Scientist: The target is a NIPSNAP protein from Pseudomonadota, possibly just one domain of it. The site spans a helix, the following loop and nearby strands, and the binder is a nanobody.

Target: MYVERCTYHCLPDRLPALLDRFRNDTLRLFEKHDFRPLGFFVTEFGQNRPELVYLLAWDSLDQRMAAWQAFRADPEWTVARKKSEEDGFLVDAMSNDILIPTDFSPIR

Starting nanobody: QVQLQESGGGLVQAGGSLRLSCAASGRTDGILVTGWFRQAPGKEREFVAAINSDGSKTKYVDSVKGRFTISRDNSKNTVYLEMNSLKPEDTAVYYCGASRLGIFALVRGIGIAYWGQGTQVTVSS

The predicted pose of the binder on its target:
Amino acid sequence: MYVERCTYHCLPDRLPALLDRFRNDTLRLFEKHDFRPLGFFVTEFGQNRPELVYLLAWDSLDQRMAAWQAFRADPEWTVARKKSEEDGFLVDAMSNDILIPTDFSPIR
Amino acid sequence: QVQLQESGGGLVQAGGSLRLSCAASGRTDGILVTGWFRQAPGKEREFVAAINSDGSKTKYVDSVKGRFTISRDNSKNTVYLEMNSLKPEDTAVYYCGASRLGIFALVRGIGIAYWGQGTQVTVSS
């Protein structure tokens, strides 16, 4: 199993709008495209606040590639992103890391 | 907030059938998957069946496959579990659970935002 750590560095004061896009659109589109979320977190303390971090499970990197490609090509996503950014951008940087669980991880 | 109310439980003889209902009320927007779980005395709660919000995806635990059918009626905000060919080992309290995540998480009991209070199903030999 692979775990993808997704990190969104959110613009100042835009975290509520980013979380609303997840609640209203992104989580549904993740389910539609067979994404496997494990958890969603905001950074409580740190230099990179405001920040959203979430974890996705994958069986293979090919599965991951196909799922993200389908998600990005979905017109519902394009509409949702445009609507959420009517008052400006939400995120100024993002990163994706592929992790492998250790043998002592509860999720492996 | 969301309230889930199960109904349709009862006593039935082995080989019989029951239909459980899980009615959702309140702010149900954002629920992506609803599922049924069961807990027999002295056992952990286990996954039984799940259905996503548009009904396009279902999942069943192997022990009920072919005997139980999950369905939904979105006009009534209700999810059903039709249980056929019931066996004494199906005896349990049945709970519905609702998630704002996907079916992968719900099957694992992860991220269940709302639970019903449960309905008793008893299958006599």

Numbering runs sequentially along each chain. How do they meet?

Colleague: The binder's Leu32, in CDR1, rests against target Leu27, Arg28 and Glu31. In CDR2, Asn52 hydrogen-bonds to Glu31, and Lys57 forms salt bridges with Glu31 and Asp34. In CDR3, Leu101 meets target Leu27 and Phe40, while Phe104 lies against Arg36, Leu38 and Ala57. All structures and outcomes here are computed predictions, untested by experiment.

Scientist: What's the likely effect of I31V in the binder?

Colleague: Likely no real change. Neither isoleucine nor the smaller valine makes steady target contact from this CDR1 position. The starting design remains the current lead.

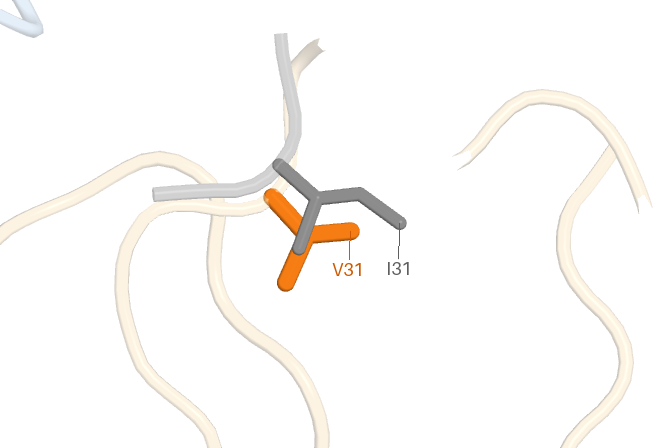
I31V, with no target residue close enough to draw; close-ups show old side chains in gray, new ones in orange and target residues in blue. The close-ups each come from a single predicted structure, whose polar contacts are dashed; the text goes by what most predictions agree on, which may be fewer bonds.

Scientist: True or false: G102S would boost affinity.

Colleague: True, predicted affinity goes up. Gly102 in CDR3 only grazes target Glu31, while serine also brushes Phe35 and Pro37. It may fill a small gap or steady the loop. This variant becomes the current lead.

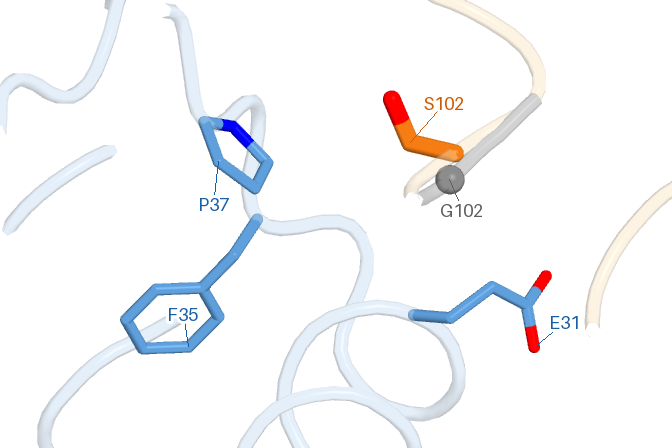
G102S with target Glu31, Phe35 and Pro37.

Scientist: Does S102Q make it a weaker binder?

Colleague: Yes, much weaker in the prediction. Serine's light contacts give way to a complex that cannot be modelled reliably. Perhaps the space is too tight for glutamine. Ser102 stays.

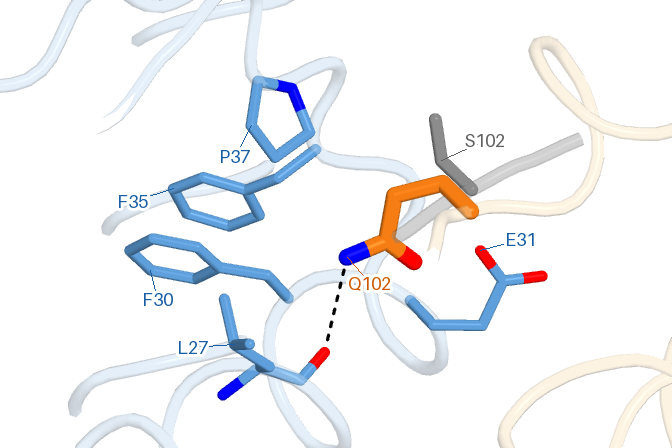
S102Q with target Leu27, Phe30, Glu31, Phe35 and Pro37.

Scientist: After R100W, does binding go down?

Colleague: No, it is predicted to stay level. Arginine and tryptophan both just skim target Leu27, so this CDR3 side chain seems peripheral. The current lead keeps Arg100.

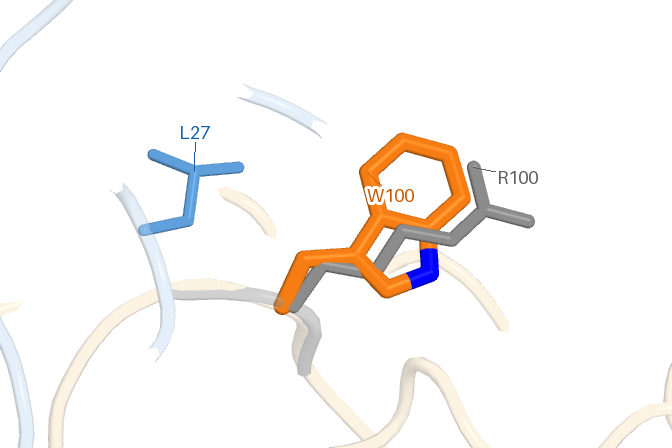
R100W with target Leu27.

Scientist: What's the likely effect of F104W?

Colleague: Likely a gain in binding. In the current lead, Phe104 lies against target Arg36 and Ala57, and tryptophan also reaches Leu38. Its broader ring probably covers more of this patch, including the nonpolar stem of Arg36. Trp104 is carried forward with Ser102.

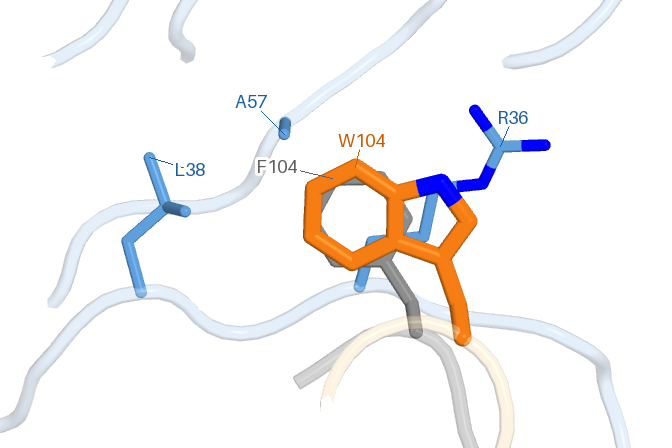
F104W with target Arg36, Leu38 and Ala57.

Scientist: True or false: L32K, N52Y and I103T together would raise affinity.

Colleague: False; predicted affinity falls sharply, and no dependable arrangement emerges. The variant replaces Leu32 against the target helix, Asn52 with its hydrogen bond to Glu31, and Ile103, which grazes Glu31. Blame can't be assigned among them, and none is kept.

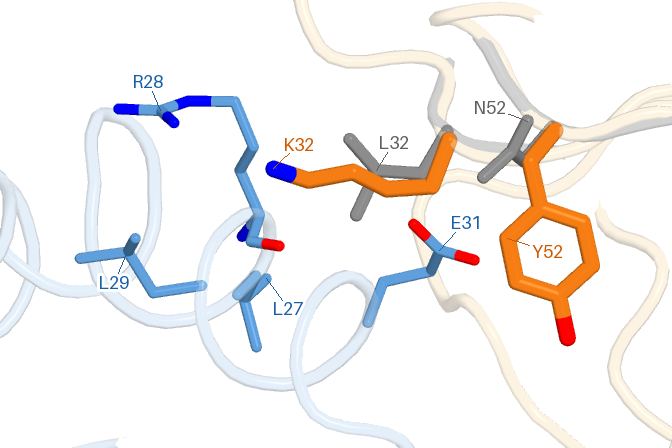
L32K and N52Y laid onto the earlier design's pose, with target Leu27, Arg28, Leu29 and Glu31.

Scientist: Do L32Y, V33I and S102R weaken binding?

Colleague: Yes, greatly, by the prediction, and the binder's placement becomes uncertain. All three enlarge residues that touch target Glu31, so crowding is plausible, though no single cause is isolated. The current lead stands.

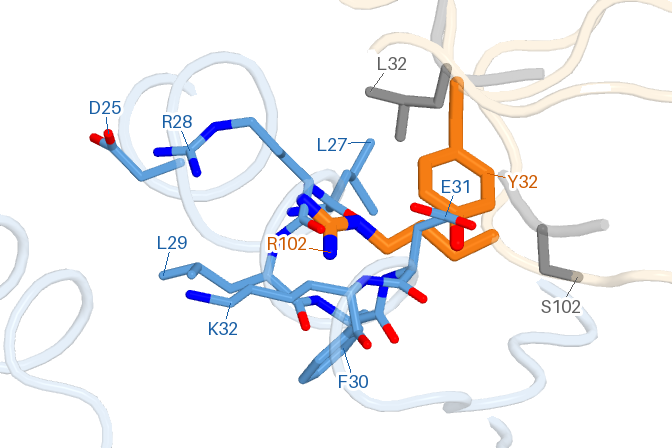
L32Y and S102R laid onto the earlier design's pose, with target residues including Leu27, Arg28 and Glu31.

Scientist: After L32W, R100L and W104Y, is binding lower?

Colleague: Yes, predicted binding is far lower, with no trustworthy model of the complex. This alters the binder's packing against both the helix and the patch around target Leu38, and either could matter. The variant is dropped.

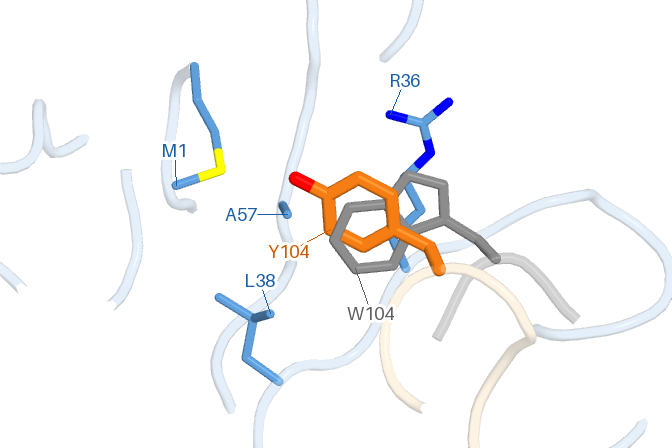
W104Y with target Met1, Arg36, Leu38 and Ala57.

Scientist: What's the likely effect of W104E?

Colleague: Likely a large loss. Glutamate still touches target Arg36 but forms no salt bridge, and it gives up Leu38 and Ala57. The binder's Leu101 leaves target Pro37, and its Arg108 comes near the like-charged Arg36. Ser102 gains contact with Glu31 and a hydrogen bond to the Phe35 backbone, apparently too little to replace the nonpolar coverage. Trp104 stays.

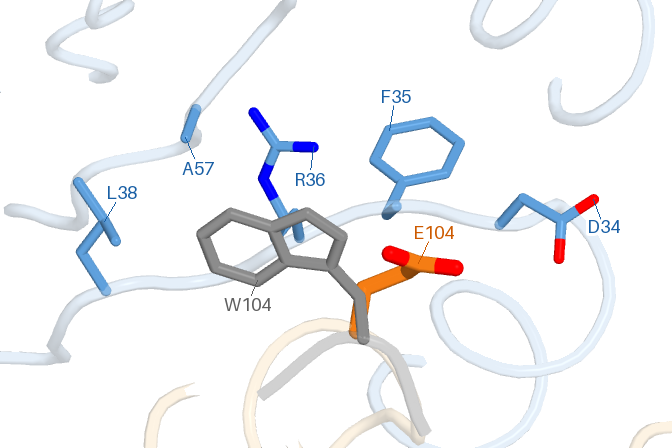
W104E with target Asp34, Phe35, Arg36, Leu38 and Ala57.

Scientist: True or false: L32I would improve affinity.

Colleague: False; computed affinity goes down. Isoleucine keeps target Arg28 and Glu31 but loses Leu27, and the binder's Leu101 again loses Pro37. Isoleucine branches closer to the backbone, so shape seems to matter as well as hydrophobicity. Leu32 stays.

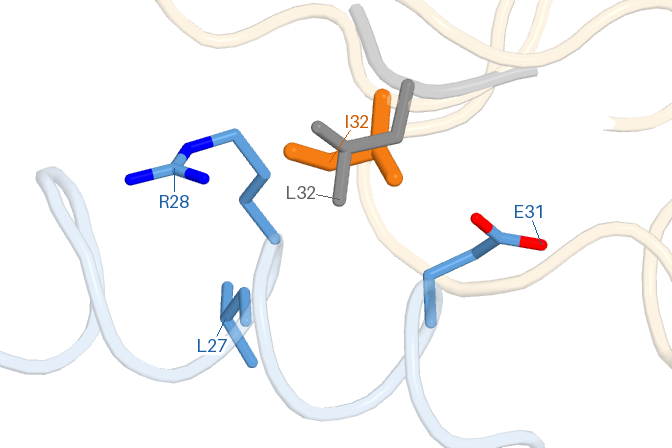
L32I with target Leu27, Arg28 and Glu31.

Scientist: Does I103T make it a weaker binder?

Colleague: Yes, it is predicted to be weaker. Isoleucine only grazes target Glu31, whereas threonine hydrogen-bonds to it, so the contacts don't explain the loss. The new bond may not repay the cost of displacing water. Ile103 stays.

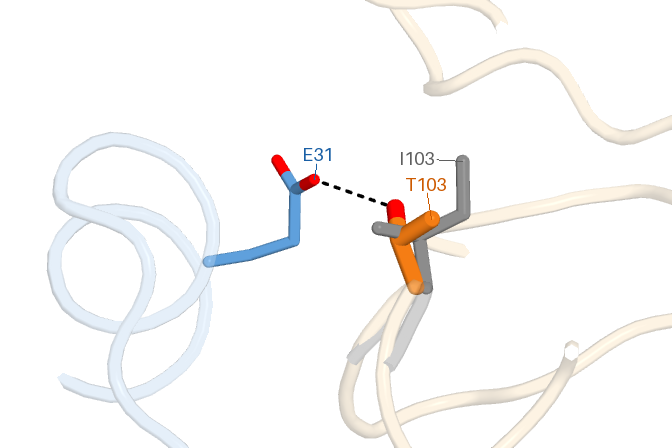
I103T with target Glu31.

Scientist: After L32F, V33W and W104Y, does binding drop?

Colleague: Yes, steeply in the prediction, leaving no reliable placement. Rings replace the binder's Leu32 and Val33 beside target Glu31, while a smaller, more polar ring replaces Trp104. Crowding or lost coverage could be responsible. None is kept.

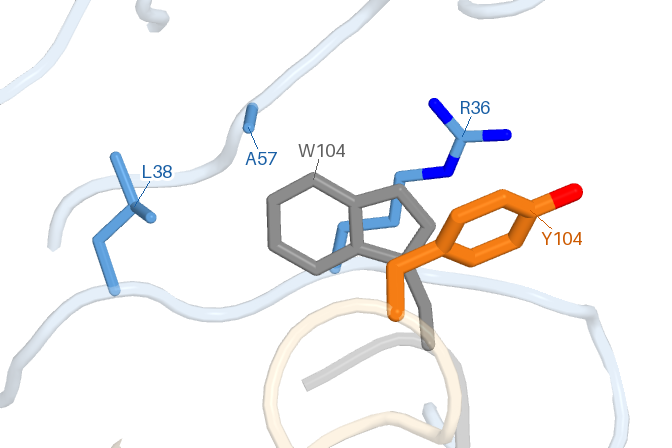
W104Y laid onto the earlier design's pose, with target Arg36, Leu38 and Ala57.

Scientist: What's the likely effect of N52L?

Colleague: Likely a large loss. Leucine is similar in size and still touches target Glu31, but its side chain cannot hydrogen-bond. The binder's Leu32 also loses contact with Glu31, and Lys57 loses its bond to that residue's backbone. Asn52 appears to organize this cluster, and it stays.

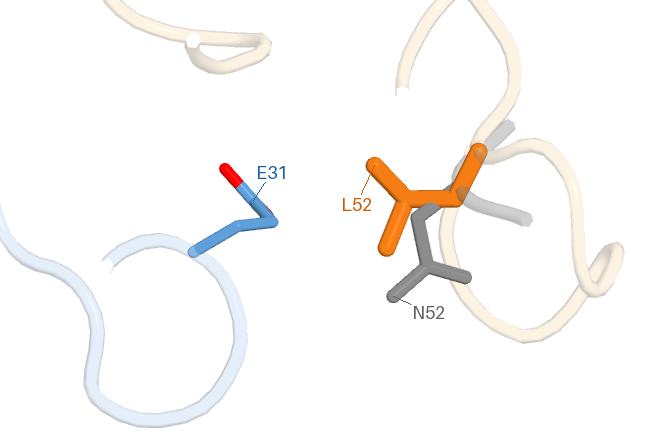
N52L with target Glu31.

Scientist: True or false: S102G, R108K and A113S would boost affinity.

Colleague: False; predicted affinity stays level. Glycine gives up light contacts with target Phe35, Arg36 and Pro37, while CDR3 positions 108 and 113 make no steady contact before or after. Serine's earlier advantage may depend on context, or the other substitutions may compensate. The current lead is unchanged.

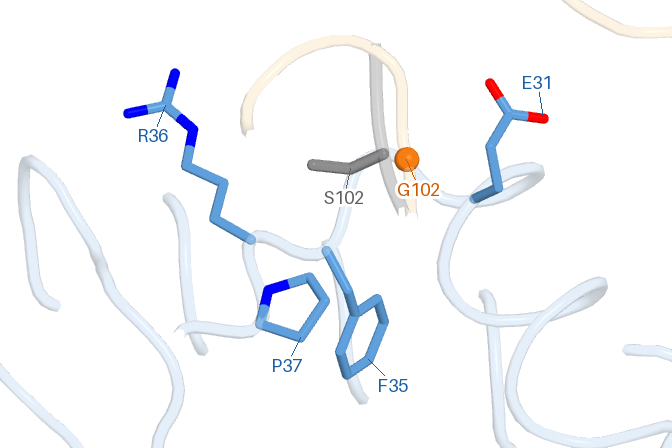
S102G with target Glu31, Phe35, Arg36 and Pro37.

Scientist: Does L32E weaken binding?

Colleague: Yes, the expected binding is much weaker. Like isoleucine, glutamate keeps target Arg28 and Glu31 but loses Leu27. It also puts a negative charge beside Glu31 without forming a salt bridge to Arg28, which may explain the larger loss. Leu32 stays.

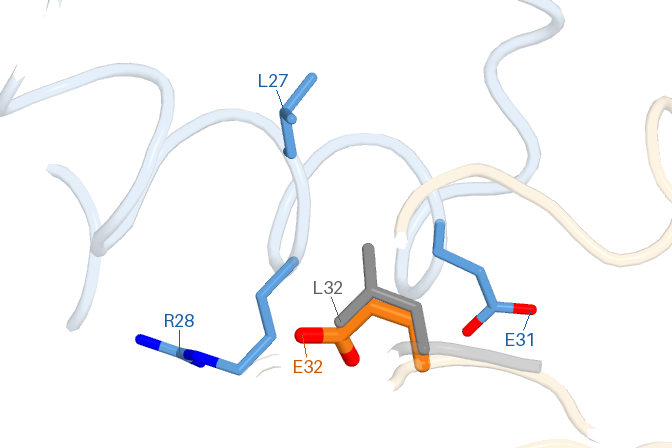
L32E with target Leu27, Arg28 and Glu31.

Scientist: After V33S, does binding go down?

Colleague: Yes, predicted binding goes far down. Valine's faint contact with target Glu31 disappears, while the binder's Ser102 settles against Glu31. Those small shifts hardly explain the result; valine may support the binder's own loops. It is retained.

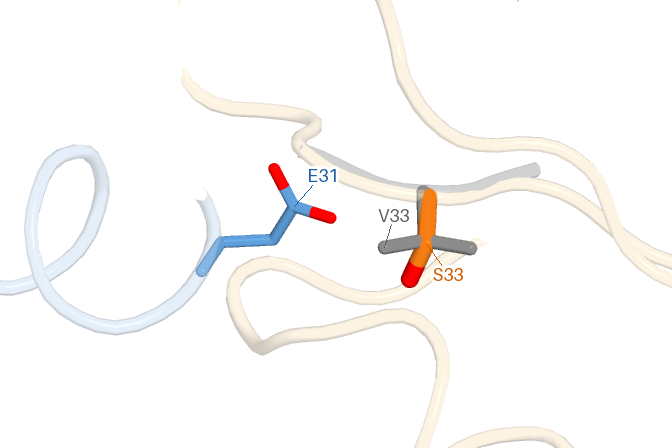
V33S with target Glu31.

Scientist: What's the likely effect of K57R, L101F and S102G?

Colleague: Likely a large loss. Arginine keeps the salt bridges to target Glu31 and Asp34 and leans against Asp34, but loses lysine's hydrogen bond to the Lys32 backbone. Phenylalanine trades target Leu27 and Pro37 for Phe40, and glycine grazes only Glu31. Since S102G was tolerated in another combination, suspicion falls on the other two, though neither is isolated. None is kept.

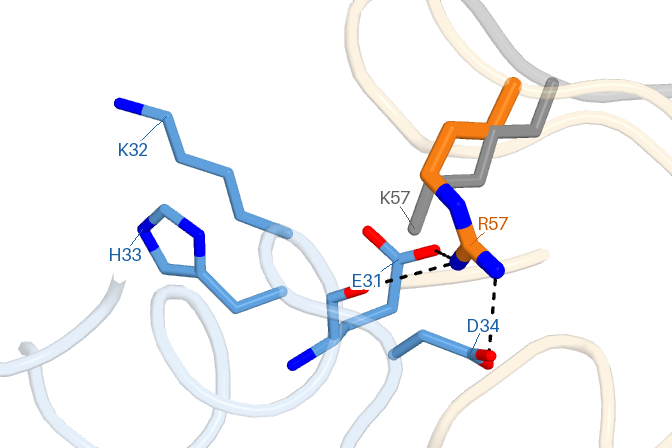
K57R with target Glu31, Lys32, His33 and Asp34.

Scientist: True or false: S53R, S56N and T58I would raise affinity.

Colleague: True, predicted affinity rises. None of these CDR2 positions had steady target contact, and only Arg53 gains any, lying against target Arg28. Arginines can stack despite their like charges, which might help. The binder's Asp54 also comes near the like-charged Glu31, so charge doesn't explain the gain, and no substitution earns sole credit. All three are carried forward.

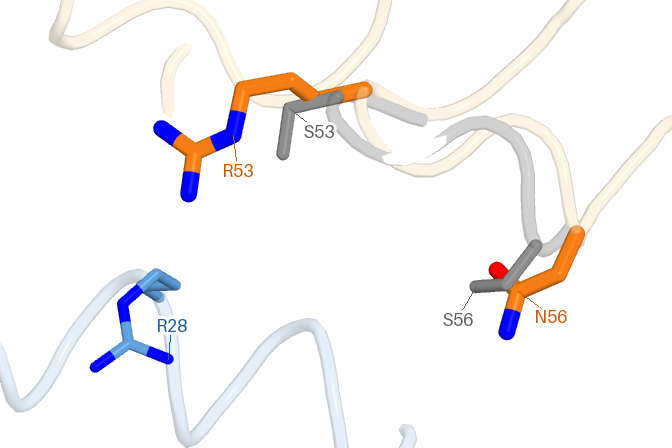
S53R and S56N with target Arg28.

Scientist: Which design is best overall?

Colleague: That one, combining G102S, F104W, S53R, S56N and T58I. It is predicted to bind far better than the start, with a confidently modelled interface.

Final nanobody: QVQLQESGGGLVQAGGSLRLSCAASGRTDGILVTGWFRQAPGKEREFVAAINRDGNKIKYVDSVKGRFTISRDNSKNTVYLEMNSLKPEDTAVYYCGASRLSIWALVRGIGIAYWGQGTQVTVSS

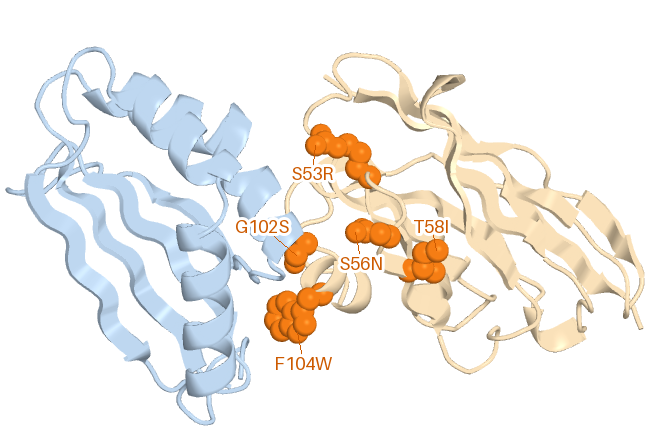
The final complex, with the target pale blue, the binder pale orange and side chains that differ from the start as orange spheres.

Scientist: So what does this target want from a binder?

Colleague: The predictions favor a polar cluster around target Glu31, flanked by well-fitted nonpolar contacts. On the binder, that means Asn52 hydrogen-bonding to Glu31, and Lys57 pairing with Glu31 and Asp34. They favor Leu32 against target Leu27 and Arg28, and a broad aromatic, Trp104, over Arg36, Leu38 and Ala57. Leu101 beside target Pro37, a small residue at 102, and nonpolar Val33 and Ile103 complete the fit. Arg53 with Asn56 and Ile58 is favored as a set.

They disfavor glutamate at binder position 32 or 104, isoleucine at 32, losing the hydrogen bond at 52, a long side chain at 102, and small polar replacements at 33 or 103. Every combination with an aromatic at 32 also fares poorly, though the ring's own part is unresolved.